A binder for this site on a DUF309 domain-containing protein from Rhodobacterales has to meet mixed chemistry: aromatic and aliphatic side chains, largely on helices, lie among charges of both signs. It must cover the nonpolar surface without leaving buried charges unpaired. The binder here is a nanobody (VHH), and each chain is numbered sequentially, not by an antibody scheme. All structures and binding changes described are computational predictions rather than observations.

Target sequence: MSFPRPVAYIPGQTPRHPEGLFEALRATVRPGMSEGALADCDALRAGLYYLDEGLFWEAHEVLEPVWMACPPNSAARQVAQALIQIANARLKLRMGRRQAAARIAALAGRHVTEVRHAGGEAPLGQSLESLERRLEALRQDLR

Starting nanobody: QVQLQESGGGLVQPGGSLRLSCAASGTTTRIMEMGWYRQAPGKERELVASIIFIVNTNYAESVEGRFTISRDNVKNTLYLQMNSLKPEDTAMYYCRDEDTKSWGQGTQVTVSS

Predicted starting complex, target first:
């Protein structure tokens, strides 16, 4: 599925998106999906793509339903939350709000620590190494 | 430009509850960060609670444990659930789009016997 690739929305700096632009992606998450199905859904794929492409508001928008679908005490939920917080911190950086970005990056770090302590393999298909790499890149940009 | 409209204020007895709503119009793009503020007569406007999307909340010490900020994850609607209300909670309550620093028009909360 090809993903919409709008100009990144940066609150206060760029135009807002048209209504419904991400609804089809969000709808790829359905109630009762297994973790394996969530790992393969287009919402997650799009979220990771948007993170890599600097579309941070957009990453959060499509990752949110993935996070909501994960069981509350699962390593998968910690992974989804870490990715969302990395997106949120990156968005605050784009907005020039470095202290807020640093606080959110610290929250992302706690979620990555919880994934590390869980000891399982790649929840949502995301290795601990890949999460740690994203977090370290964010920390480097905050320095 | 986003337009913010508060509602749900009113007169309530001490110990009572109110739920405030803030409807955002003029956009369907979700506002990243929103807050509730209050201003009592003769006092400075103060932050009561803030939220980033639906995951990060922050509260003033004076309301923690009694007030809950939340938002509809599919709509630009912010809520403030106020429980165990006290006379000192009497104020005009405003919501704010923290991204653009835009204010709503306010809703009055009065806690009195």
């Amino acid at each position: 599925m090809s993903f919409p690739r709008p100009v990144a929305y940066i609150p206060g700096q760029t135009p807002r998106h048209p209504e419904g632009l991400f609804e089809a992606l969000r709808a790829t998450v359905r109630p009762g999906m297994s973790e394996g199905a969530l790992a393969d859904c287009d919402a997650l794929r799009a979220g990771l793509y948007y993170l890599d492409e600097g579309l941070f508001w957009e990453a959060h928008e499509v990752l949110e339903p993935v996070w909501m679908a994960c069981p509350p005490n699962s390593a998968a939920r910690q992974v989804a939350q870490a990715l969302i917080q990395i997106a949120n911190a990156r968005l605050k950086l784009r907005m020039g709000r470095r202290q807020a970005a640093a606080r959110i990056a610290a929250l992302a770090g706690r979620h990555v620590t919880e994934v590390r302590h869980a000891g399982g393999e790649a929840p949502l298909g995301q290795s601990l190494e890949s999460l740690e790499r994203r977090l370290e890149a964010l920390r480097q940009d905050l320095r | 430009q986003v337009q913010l409209q508060e509602s749900g204020g009113g007169l309530v007895q001490p110990g009572g509850s109110l739920r405030l709503s803030c409807a955002a119009s003029g956009t369907t793009t979700r506002i990243m960060e929103m807050g509730w503020y209050r201003q009592a007569p003769g006092k400075e406007r103060e932050l009561v609670a803030s939220i980033i999307f639906i995951v990060n909340t922050n509260y003033a010490e004076s309301v923690e444990g009694r007030f809950t900020i939340s938002r509809d994850n599919v709509k630009n609607t912010l809520y403030l659930q106020m429980n165990s209300l006290k006379p000192e909670d009497t104020a005009m309550y405003y919501c704010r789009d923290e991204d653009t620093k835009s204010w709503g028009q306010g809703t009055q909360v009065t806690v009195s016997s």

Each round tests a nanobody substitution against the reference, the best design up to that point, which is initially the starting sequence.

Round 1 tests E33Y in CDR1, where Glu33 forms a salt bridge with target Lys92. Predicted affinity is far lower. The variant has no reliable pose, so its contacts are unknown, but a neutral ring cannot replace the charge pairing.

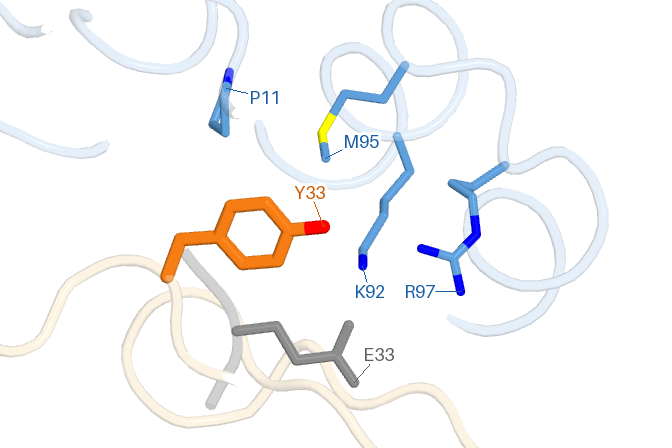
E33Y, with the old side chain in gray, the new one in orange and target Pro11, Lys92, Met95 and Arg97 in blue. Throughout, dashed lines are the polar contacts of just the one model drawn; the text follows the consensus of the predictions, so the two can differ.

In round 2, D99Y replaces a CDR3 aspartate that rests against target Pro11 and Met95 and hydrogen-bonds through the backbone with target Arg97. The variant ranks far lower, and its placement is uncertain. The added bulk or the lost charge could be responsible.

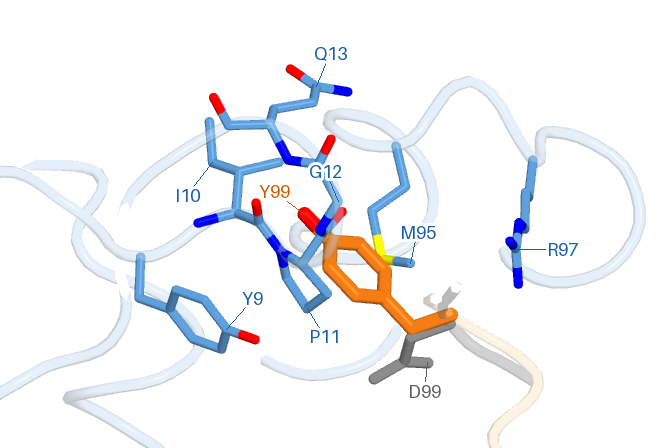
D99Y laid onto the reference pose, with target Pro11, Met95 and Arg97.

Round 3 shortens the partner of target Lys92 with E33D. This design is predicted to bind much more weakly and yields no dependable pose. Since aspartate keeps the charge, the position probably needs the reach of glutamate as well.

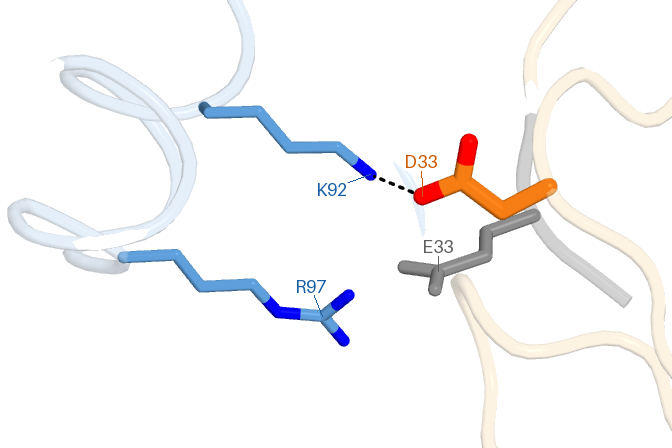
E33D with target Lys92 and Arg97.

Round 4 introduces N56P in CDR2, where Asn56 hydrogen-bonds to target Gln85. It underperforms in silico, again without a well-defined pose. Proline cannot make that side-chain bond and may also constrain the loop unfavorably.

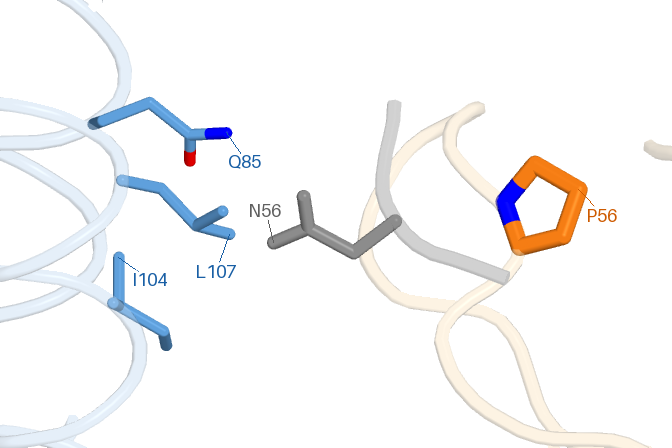
N56P overlaid on the reference pose, with target Gln85, Ile104 and Leu107.

Round 5 applies M32Y to a CDR1 methionine lying against target Asn88, Leu91 and Lys92. Predicted affinity is higher, and the variant becomes the reference. Tyr32 still meets target Leu91 but now packs with Pro11 and Trp57, which plausibly suit a broad, rigid ring. Binder Asp99 gains a hydrogen bond to target Tyr9, a backbone bond with Gly12 and a salt bridge with Arg16, while binder Thr27 and Thr29 lose some packing. The benefit may therefore come partly from this rearrangement.

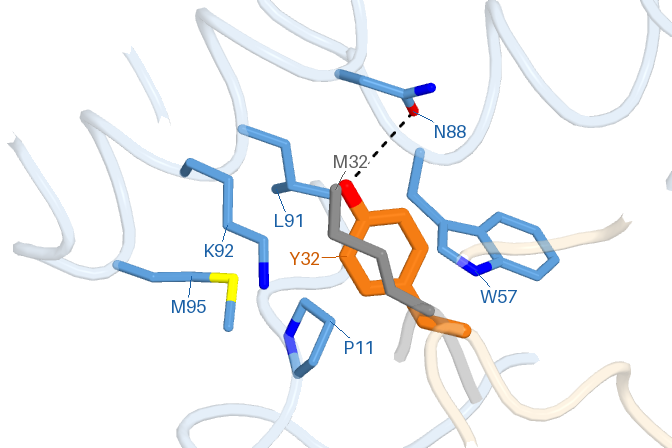
M32Y with target Pro11, Trp57, Asn88, Leu91 and Lys92.

In round 6, I52V trims a CDR2 residue that now only grazes target Asn88, Lys92 and Ile104. The design ranks worse. Val52 loses the faint contact with target Ile104, a small difference that does not clearly explain the result.

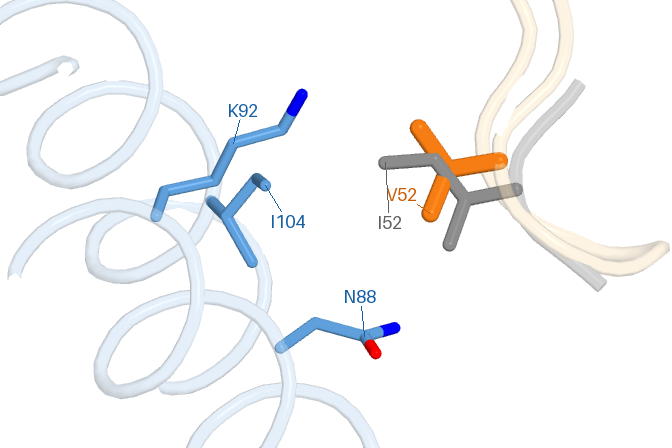
I52V with target Asn88, Lys92 and Ile104.

Round 7 tests R30G in CDR1. Arg30 packs and forms a salt bridge with target Glu61, but also sits near the like charge of target Arg26. Binding is predicted to be weaker. Gly30 makes a backbone hydrogen bond with target Tyr9, and among other shifts, binder Asp99 loses its bonds to target Tyr9 and Gly12. The salt bridge and a less flexible loop may be worth more than relief from repulsion.

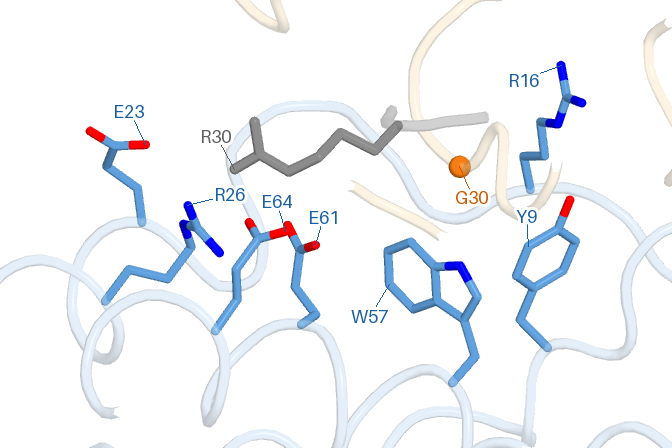
R30G with target Tyr9, Arg26, Glu61 and Glu64.

Round 8 makes D99N, at a residue now engaging target Tyr9, Pro11, Gly12 and Arg16. The variant ranks far worse and cannot be placed with confidence. Asparagine is nearly the same size as aspartate, which points to the charge, and its pairing with target Arg16, as the likely requirement.

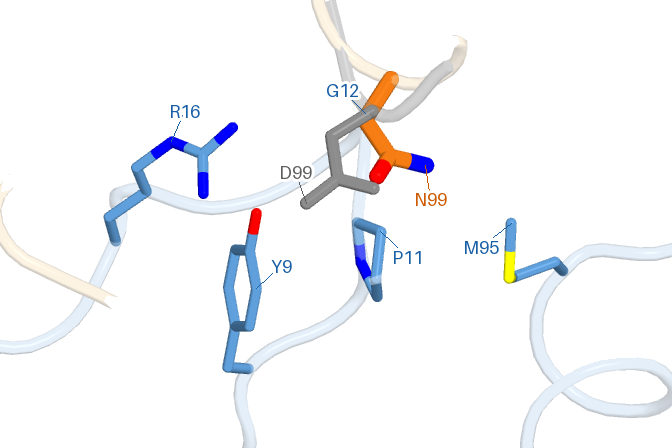
D99N with target Tyr9, Pro11, Gly12 and Arg16.

In round 9, Y32N removes the ring lying against target Pro11, Trp57 and Leu91. Predicted affinity is much lower, and no trustworthy pose emerges. A short polar amide presumably cannot cover the nonpolar patch that tyrosine, or to some extent methionine, occupies.

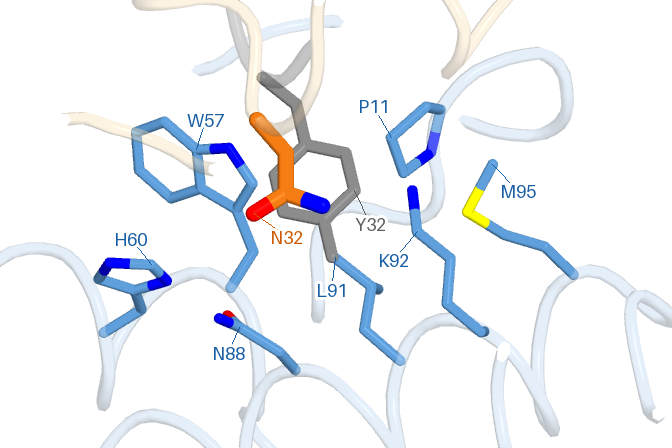
Y32N with target Pro11, Trp57 and Leu91.

Round 10 adds a hydroxyl through F53Y in CDR2, where Phe53 packs with target Trp57 and His60. The design underperforms in silico by a wide margin. Tyr53 keeps target His60 but trades Trp57 for Ile84, while binder Tyr32 gains target Asn88 and binder Asp99 loses its bond to target Tyr9. The hydroxyl may force the ring away from the tryptophan.

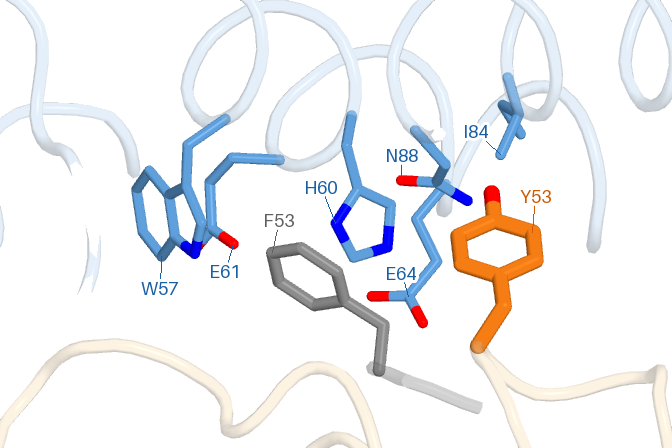
F53Y with target Trp57, His60 and Ile84.

Round 11 examines T29R, replacing a CDR1 threonine that rests on target Arg16. It ranks lower. Arg29 only brushes target Arg16, His17, Pro18 and Glu19, and the bond from binder Asp99 to target Tyr9 disappears. A long cation is probably a poor neighbor for the target's arginine.

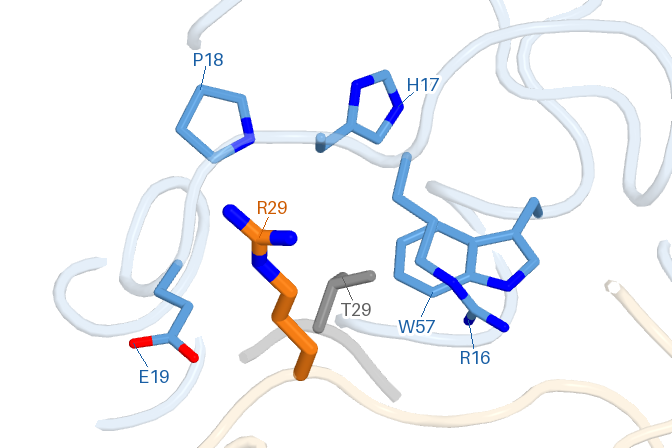
T29R with target Arg16, His17, Pro18 and Glu19.

In round 12, D97I replaces another CDR3 aspartate that forms a salt bridge with target Arg16. The variant is predicted to bind more weakly. Ile97 finds no persistent partner, although binder Thr29 gains contacts with target Trp57 and the His17 backbone. These apparently do not make up for the lost ion pair.

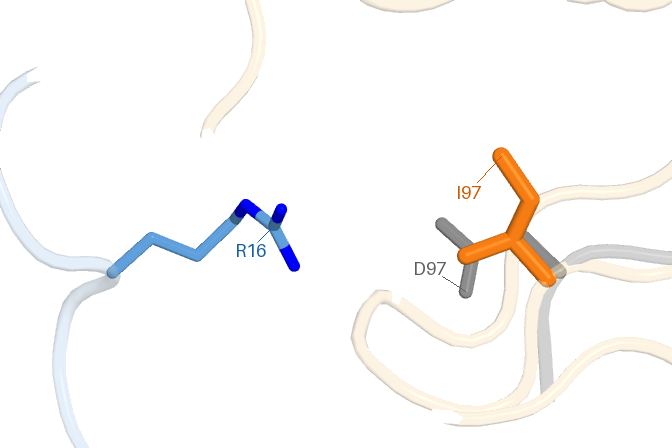
D97I with target Arg16.

Round 13 enlarges a CDR2 side chain with V55I; Val55 packs against target Trp67. The design is predicted to bind more tightly and becomes the reference, carrying M32Y/V55I. Ile55 retains target Trp67 and also reaches Ile84, so the extra carbon likely extends the hydrophobic packing.

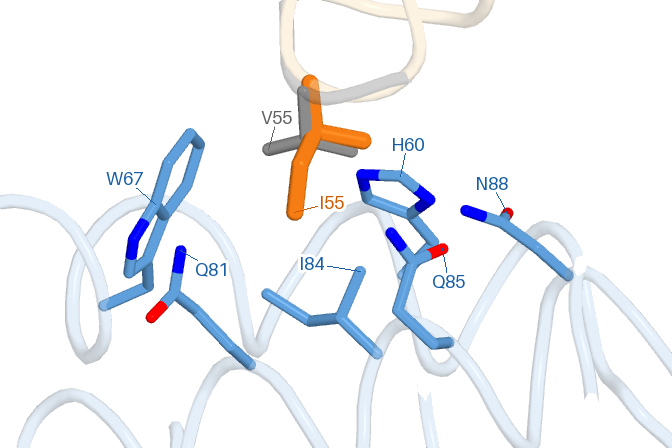
V55I with target Trp67 and Ile84.

Round 14 tests D99S, where Asp99 contacts target Tyr9, Pro11 and Arg16. Predicted affinity is far lower. Ser99 keeps only the packing with target Pro11, and new contacts from binder Thr27 to target Arg16 and binder Arg30 to target Glu61 do not compensate. Tyrosine, asparagine and serine all lack the negative charge, the simplest explanation for their shared result.

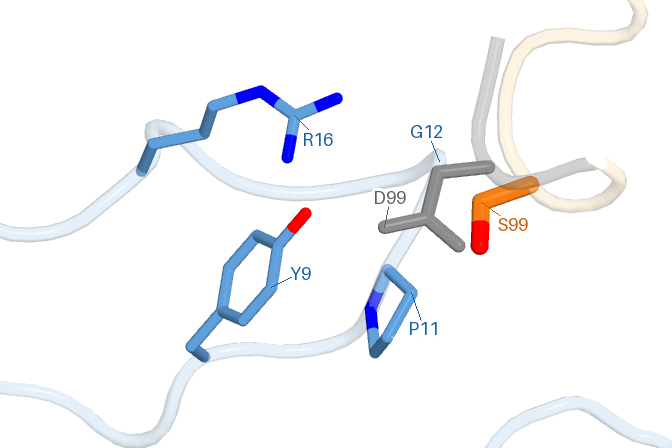
D99S with target Tyr9, Pro11, Gly12 and Arg16.

In round 15, F53V puts a small branched side chain in place of the ring against target Trp57 and His60. It ranks much worse. Val53 still touches target His60 but appears too short to reach Trp57.

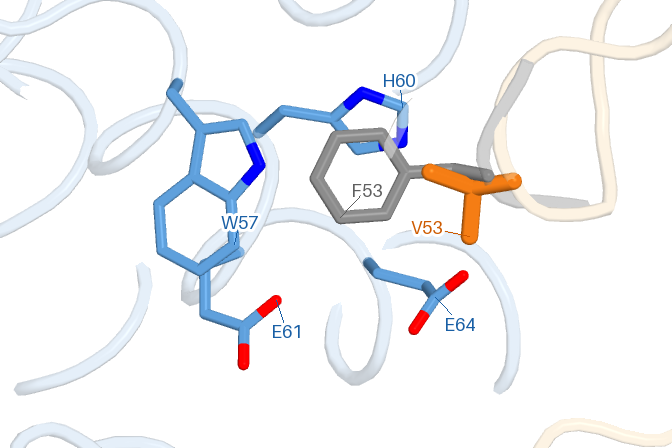
F53V with target Trp57, His60, Glu61 and Glu64.

Round 16 tries F53L at the same contact with target Trp57 and His60. This variant also underperforms heavily in silico. Leu53 holds only target His60, though binder Thr27 gains target Arg16 and binder Ile55 gains target Gln81. All the replacements for Phe53 lose target Trp57, suggesting that this contact needs the shape of a plain phenyl ring.

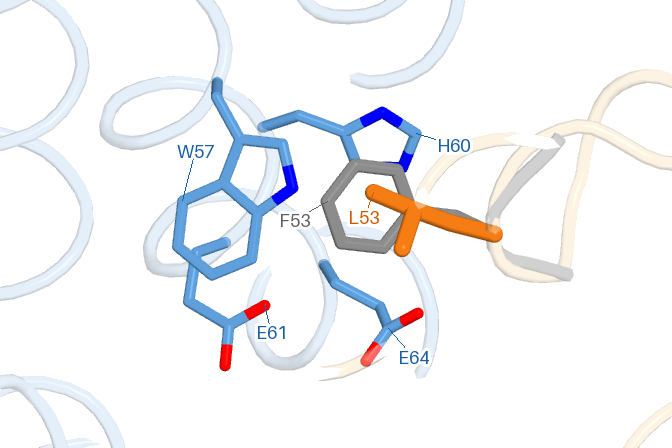
F53L with target Trp57, His60, Glu61 and Glu64.

The best design overall is M32Y/V55I. It ranks far better than the starting nanobody, and its predicted interface is of moderate confidence.

Final nanobody: QVQLQESGGGLVQPGGSLRLSCAASGTTTRIYEMGWYRQAPGKERELVASIIFIINTNYAESVEGRFTISRDNVKNTLYLQMNSLKPEDTAMYYCRDEDTKSWGQGTQVTVSS

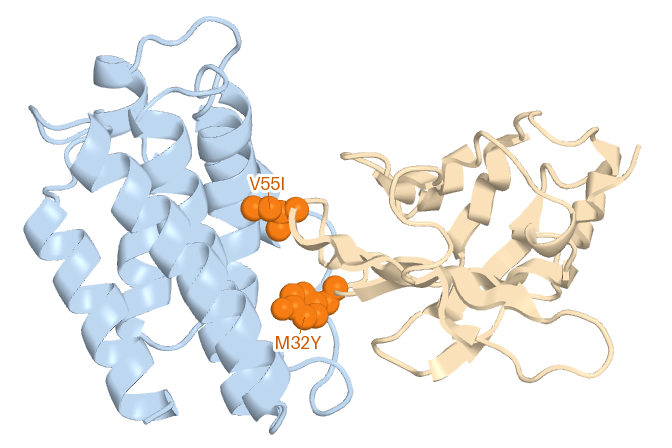
The final complex, with the target in pale blue, the nanobody in pale orange and the side chains of Tyr32 and Ile55 as orange spheres.

The predictions favor a binder that packs closely around the target's tryptophans and pairs with the charges nearby. The nonpolar contacts call for tyrosine at binder position 32, against target Pro11, Trp57 and Leu91; phenylalanine at 53, against target Trp57 and His60; and isoleucine at 55, spanning target Trp67 and Ile84. Binder Ile54 also lies against target Trp67, but its importance is untested.

On the polar side, the predictions favor binder Glu33 for target Lys92, aspartates at 97 and especially 99 for target Arg16, Arg30 for target Glu61 and Glu64, and Asn56 for target Gln85. They argue against neutralizing these charges, shortening Glu33 or Ile52, and placing arginine at 29 or proline at 56. The largest predicted losses come from altering Glu33, Phe53 or Asp99, even conservatively, and from putting a small polar residue at 32.